# Reading a nanobody interface with a Helicobacter DUF177 protein

The target is a DUF177 domain-containing protein from Helicobacter.

Target sequence: MRIEFRKITEKPKQIHLIYDNKQSEIMLENEYIELQGEIMRQDSKLVIFRGSIKGNLELICSLSGNEFDAKIDESLVLYFSDGIWESQSQSKAINSLDVIEFFDGFIDFDFVLTSELESIRLDYNIKE

Starting nanobody, numbered sequentially along the chain: QVQLQESGGGLVQAGGSLRLSCAASGRTSSIVIMGWFRQAPGKEREFVAAIMWFRNRTNYADSVKGRFTISRDNAKNTVYLQMNSLKPEDTAVYYCAAIDPSVSRGKWAYWGQGTQVTVSS

The two are predicted to dock like this:
Amino acid sequence: MRIEFRKITEKPKQIHLIYDNKQSEIMLENEYIELQGEIMRQDSKLVIFRGSIKGNLELICSLSGNEFDAKIDESLVLYFSDGIWESQSQSKAINSLDVIEFFDGFIDFDFVLTSELESIRLDYNIKE
Amino acid sequence: QVQLQESGGGLVQAGGSLRLSCAASGRTSSIVIMGWFRQAPGKEREFVAAIMWFRNRTNYADSVKGRFTISRDNAKNTVYLQMNSLKPEDTAVYYCAAIDPSVSRGKWAYWGQGTQVTVSS
């Protein structure tokens, strides 16, 4: 699931991706993540995704060790840069550490979703 | 295939500060989260802090919020734990850990050897 930076314009484009165990070997058969939202160019190097991440994950309760299903429904805003991002753009309040940089002209959504999945799993494990 | 090396532990007085470092080496390109755990004598290992490697999202245990700050330097493949306002209850062996989804699902795949932090009253 790769999207070419140069094909992203200032006109919002709808994104609807489903990520399950057919898409990734780290997902169980009953797990899925649905990424839904809009992607659009903010300036020559910066692209923004605004949407939500929804799905079902099988987690392990840290107290009991038992497996349980968790429903995920979170809003998601991601910033992508075509190459090194420097805070020289007119985009305000964007911390350079909050921008995901790519260097081959593509946004790699497999990498993005895998990273967000692990962050979500961590949130559930810490809060239990 | 990935090695994590902690440094910066030691003895410090209550109210003091200490900065831990964890350098990652080897095949680090699939690491998505790095973090810190600690284990006091006779207690279970507990989560302390974590940071996403590719954007600035952090998590902290409630017991350290406002006192500890996790940060990273991607050029050095290193994460830091700045520990301020230290208390005797912070005394533990601190372990660096990393999540690599190419190795394991939802688990901390790599662990350092630990560094001792002792906070005297």

All structures and outcomes here come from computation, and no affinity is measured.

## 1. M to L at position 52

The binder's M52, in CDR2, rests against S115 and S119 on a target helix. With leucine there, predicted binding is about the same, and methionine stays. L52 keeps only S115, while the binder's I33 loses touch with target S119 and its W108 with target L122. These particular contacts appear dispensable.

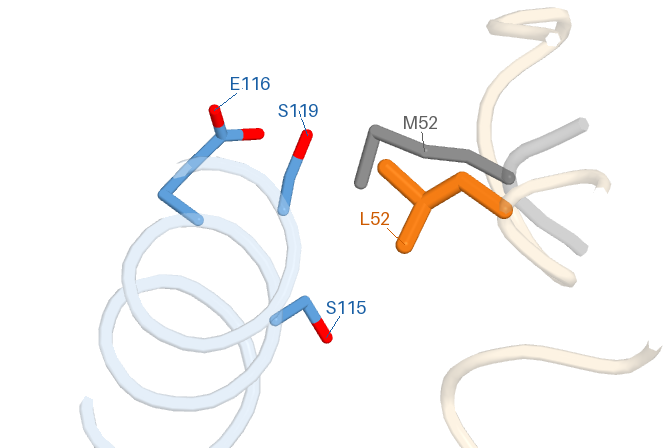
M to L at binder position 52 beside target S115, E116 and S119, with the old side chain gray, the new one orange and target residues blue. These views use one predicted model apiece and draw its polar contacts as dashes; the text follows the consensus of the predictions, so the two can differ.

## 2. W to L at position 108

In CDR3, W108 lies against the target's L122. The replacement is predicted to impair binding and is dropped. The complex cannot be modelled reliably, so leucine's contacts are unknown. Since step 1 loses the L122 contact at no cost, the large ring may matter more for supporting CDR3 itself.

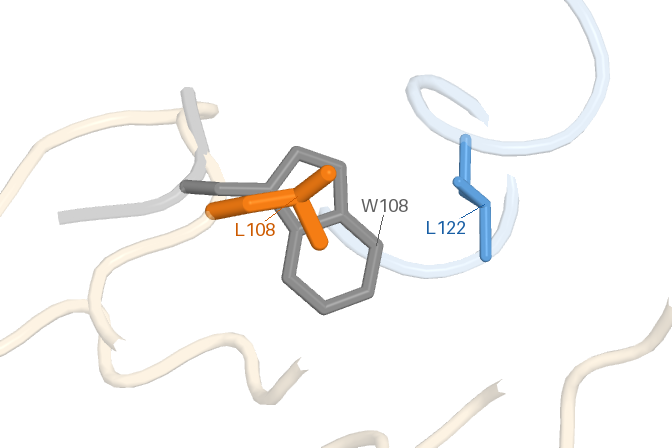
W to L at binder position 108, with target L122.

## 3. I to V at position 33

I33 of CDR1 nestles against the target's E118, S119 and L122. Predicted affinity falls sharply with valine, so isoleucine remains. No trustworthy binding arrangement emerges to inspect. Valine is only one carbon smaller, which suggests that the fit against this helix depends on isoleucine's full reach.

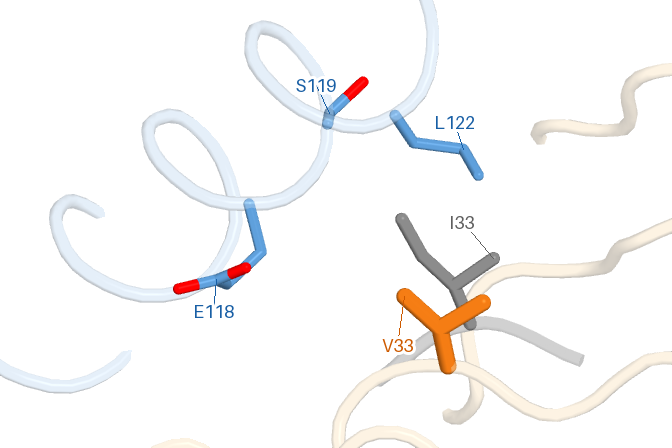
I to V at binder position 33, with target E118, S119 and L122.

## 4. S to G at position 104

S104 sits in CDR3 and has no lasting contact with the target. The modelled interface improves, and this variant becomes the working design. Glycine makes no consistent contact either, so contacts do not explain the gain. Its backbone freedom may help the loop position the neighbouring R105 and G106, which do meet the target.

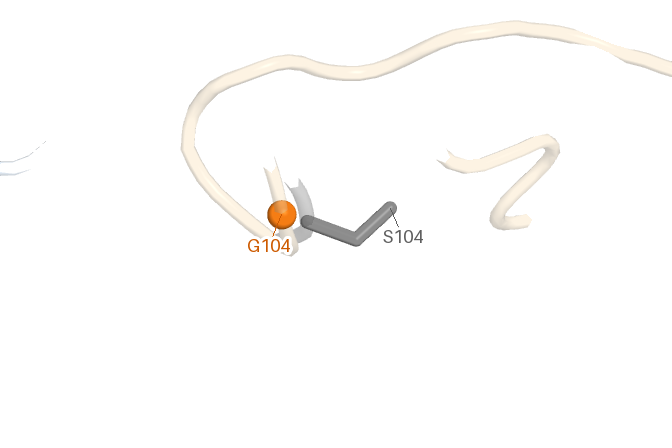
S to G at binder position 104, with no target residue near enough to draw.

## 5. F to I at position 54

In the working design, F54 of CDR2 leans on the target's I100 and F111. Isoleucine is predicted to improve binding and joins G104 in the working design. It retains those partners and also reaches target V112 and S115. A compact, branched side chain probably fits this largely hydrophobic patch between strand and helix better than a flat ring does.

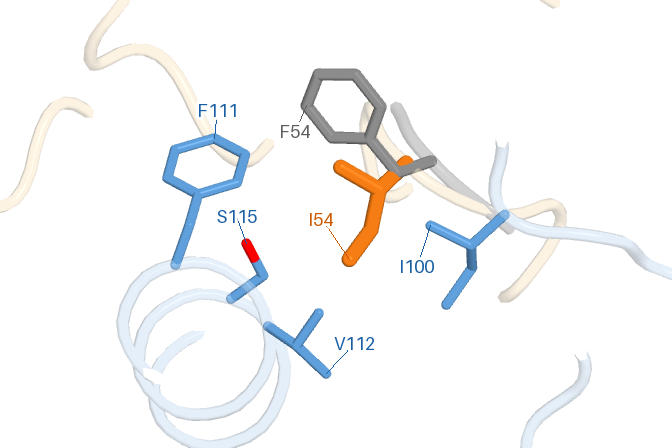
F to I at binder position 54, with target I100, F111, V112 and S115.

## 6. N to S at position 56

N56 of CDR2 touches D98 in a target loop and forms a backbone hydrogen bond with it. Serine leaves predicted affinity essentially unchanged and is not adopted. The side-chain packing disappears but the hydrogen bond survives, plausibly because a bond involving the backbone depends little on the side chain.

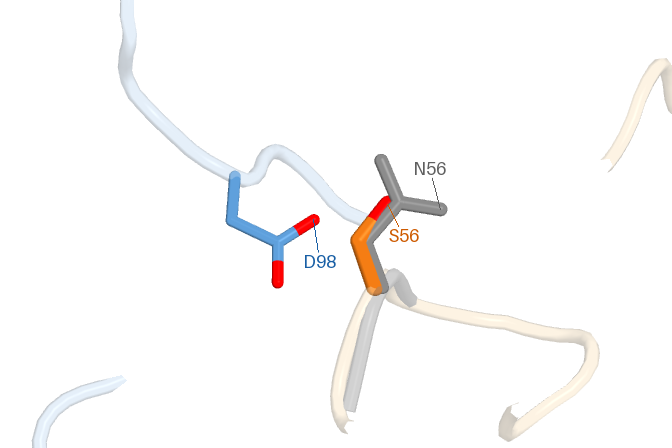
N to S at binder position 56, with target D98.

## 7. R to I at position 57

R57, also in CDR2, forms salt bridges with the target's E116 and D123, and both touches and hydrogen-bonds to its S119. With isoleucine, the modelled interface holds roughly steady, and the working design keeps arginine.

I57 only grazes target D98 and S119. The binder's M52 also loses contact with S119, and its R55 with D98. Arginine's polar bonds may add little overall, since charged groups must give up favorable interactions with water to pair.

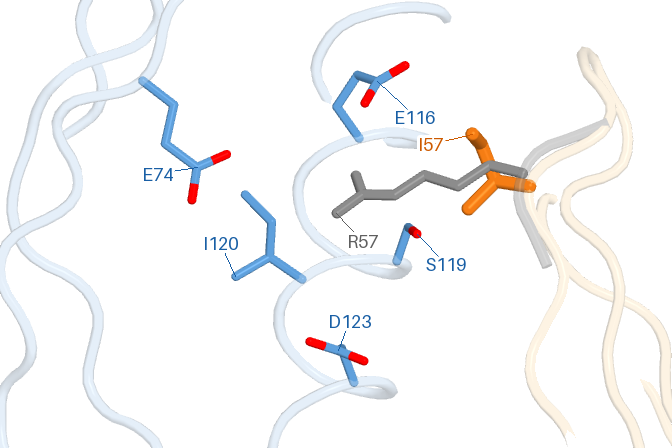
R to I at binder position 57, with target E74, E116, S119, I120 and D123.

## 8. I to R at position 99

The binder's I99, in CDR3, sits against the target's E118. Arginine is expected neither to help nor to hurt, and is set aside. R99 lies along E118 and target L122 and forms a salt bridge with E118.

Nearby, the binder's P101 trades target E118 for I26, its R57 stops packing against S119, and its N59 leaves L122. These losses may offset the new charge pair.

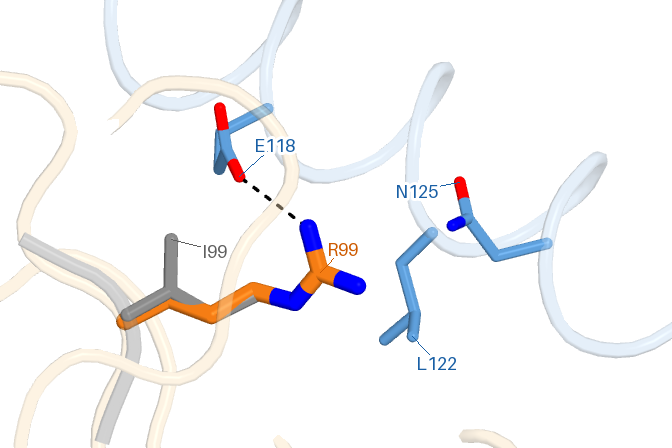
I to R at binder position 99, with target E118, L122 and N125.

## 9. R to K at position 105

R105 of CDR3 touches the target's I26, L28 and R121, hydrogen-bonds to the backbone of I26, and forms a salt bridge with target E31. Its positive charge also sits close to that of R121. Lysine is predicted to bind about equally well, so arginine stays.

K105 rests on target M27 and L28 without those polar bonds, while the binder's R57 gains a salt bridge with target E74. Relief from repulsion by R121 may help balance the losses.

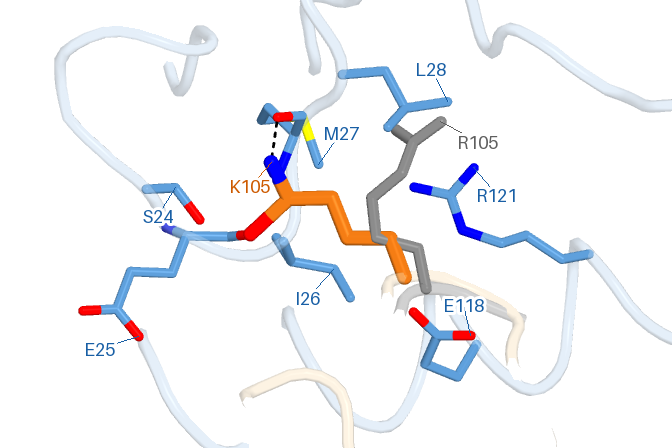
R to K at binder position 105, with target residues including I26, M27, L28 and R121.

## 10. P to A at position 101

P101, within CDR3, presses against the target's T114 and E118. Predicted affinity rises, and the working design takes on alanine alongside I54 and G104. A101 merely brushes target I26 and T114, but the binder's R105 gains a backbone hydrogen bond to E118. Removing proline's rigid ring probably lets the loop settle better against the helix, outweighing the lost packing.

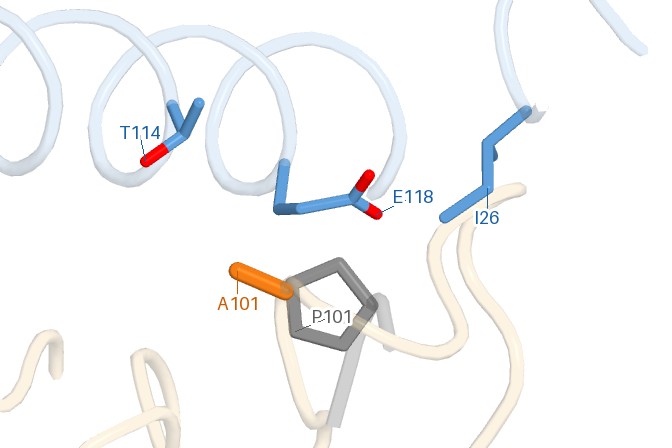
P to A at binder position 101, with target I26, T114 and E118.

## 11. I to P at position 31

The binder's I31, in CDR1, makes only glancing contact with the target's F111. The modelled interface deteriorates with proline, and the replacement is discarded. P31 is just as peripheral, while the binder's A101 gains contact with F111 and its R105 loses the salt bridge to target E31.

That bridge also vanishes in step 9 without penalty, so it is a weak explanation. Proline may instead constrain the backbone leading into the binder's V32 and I33, which both meet the helix.

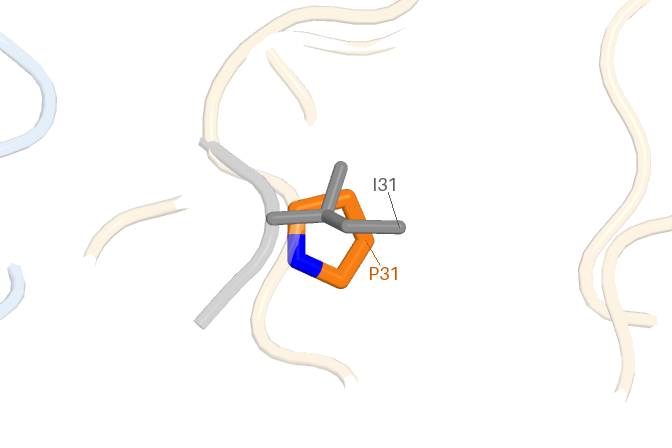
I to P at binder position 31, with no target residue near enough to draw.

## 12. S to A at position 29

S29 of CDR1 lies at the fringe of the interface, just skimming the target's F111. Alanine brings no appreciable change in predicted binding and is not kept. It skims F111 in the same way, suggesting that serine's hydroxyl contributes little.

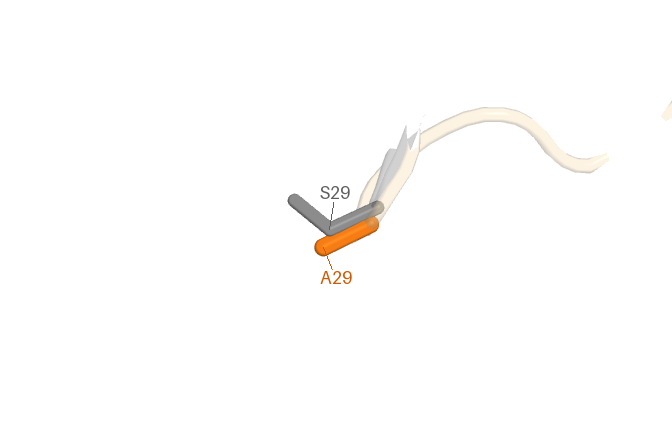
S to A at binder position 29, with no target residue near enough to draw.

## 13. S to D at position 29

The same serine, with its faint contact to target F111, now gives way to an acidic residue. Predicted affinity stays level, and S29 remains. Aspartate is no more engaged with F111. Together with alanine, it suggests an exposed position that accepts either a small nonpolar group or a negative charge.

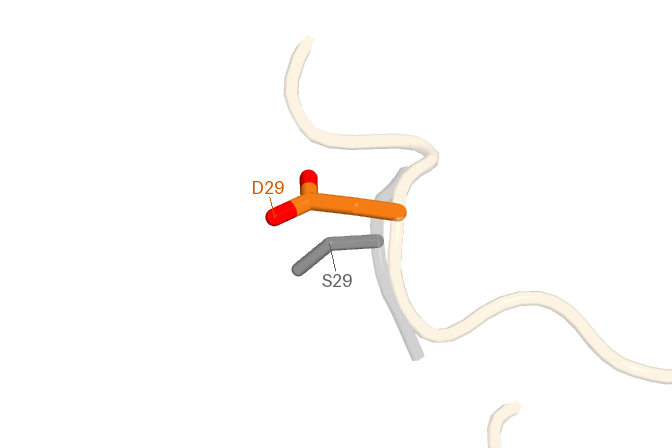
S to D at binder position 29, with no target residue in drawing range.

## 14. M to Q at position 52

In the working design, M52 now touches the target's S115, E116 and S119. Glutamine is predicted to bind comparably, and methionine is retained. Q52 hydrogen-bonds to these same residues, while the binder's R57 loses its hydrogen bond to S119. Given the leucine result too, this polar stretch of helix seems to accept either packing or hydrogen bonding from a medium-sized side chain.

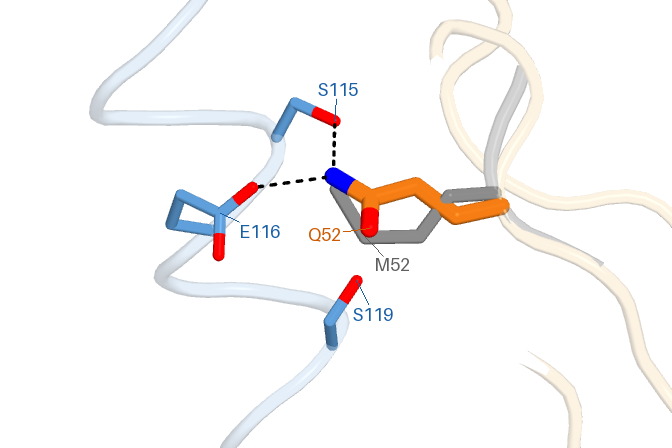
M to Q at binder position 52, with target S115, E116 and S119.

## 15. I to L at position 54

I54 fits against the target's I100, F111, V112 and S115. The modelled interface is about as good with leucine, so isoleucine stays. L54 gives up S115 but keeps the hydrophobic partners. Both aliphatic residues reach V112, which phenylalanine does not, so that contact is a likelier source of the gain in step 5 than S115.

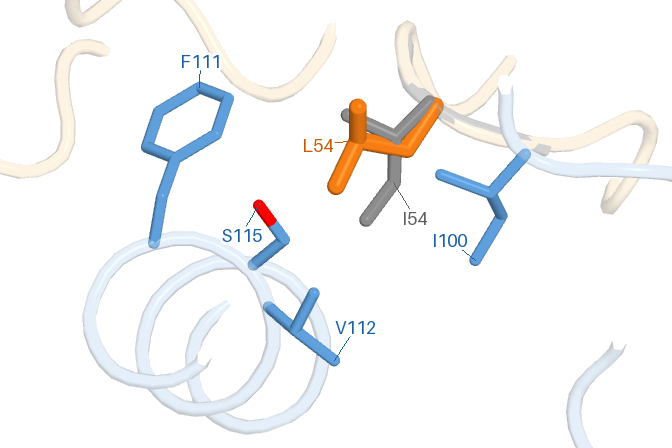
I to L at binder position 54, with target I100, F111, V112 and S115.

## 16. S to E at position 30

S30 of CDR1 only brushes the target's F111. Glutamate has no clear effect on predicted binding and is left out. Its contact with F111 is equally faint, and its charge probably remains in water.

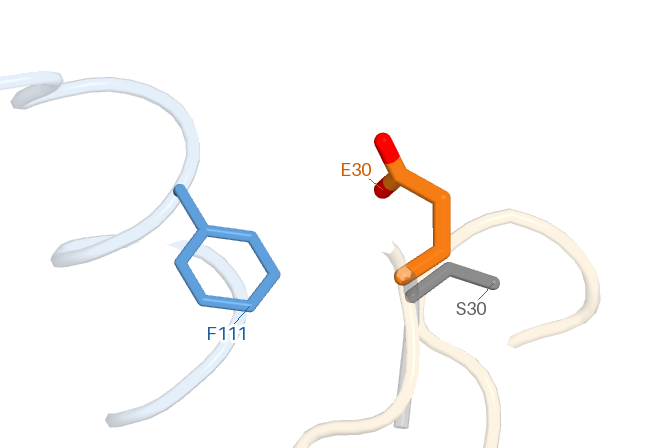
S to E at binder position 30, with target F111.

## The resulting design

The best design carries three replacements: F to I at position 54, P to A at position 101 and S to G at position 104. It is predicted to bind far better than the starting nanobody, and its interface is modelled with confidence.

Final sequence: QVQLQESGGGLVQAGGSLRLSCAASGRTSSIVIMGWFRQAPGKEREFVAAIMWIRNRTNYADSVKGRFTISRDNAKNTVYLQMNSLKPEDTAVYYCAAIDASVGRGKWAYWGQGTQVTVSS

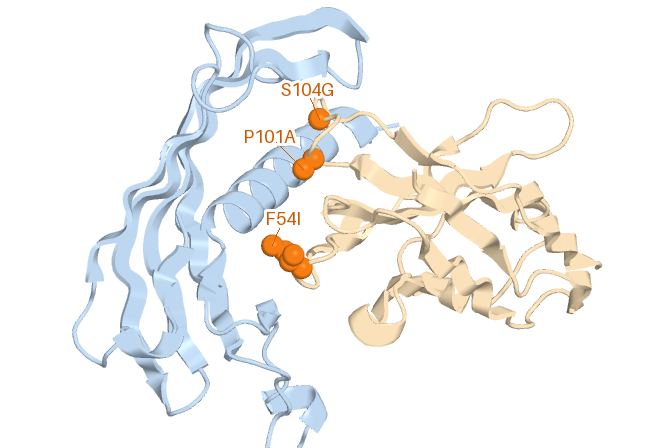
The whole final complex, with the target pale blue, the binder pale orange and side chains that differ from the start as orange spheres.

## What this target wants from a binder

The predictions favor close nonpolar packing along the target helix from F111 to I126. The binder's V32 and I33 cover its middle, and I33 should not shrink to valine. Position 54 does best with isoleucine or leucine against target I100, F111 and V112. The binder's F47 and N59 meet the helix near I126, while its R55 and R72 pair with target E116 and D98, respectively. Like V32, these residues are untested, so their importance is uncertain.

In CDR3, the models prefer alanine to proline at 101 and glycine to serine at 104, probably because they help the loop settle, with backbone hydrogen bonds from the binder's R105 and G106 to target E118. Leucine in place of W108 and proline at binder position 31 are both expected to hurt and are best avoided.

Binder positions 29, 30, 52, 56, 57, 99 and 105 tolerate the replacements tried, and the extra polar bonds at 52 and 99 bring no predicted gain. On this target, the predictions favor well-fitted hydrophobic side chains and a less constrained CDR3 over additional charge pairs.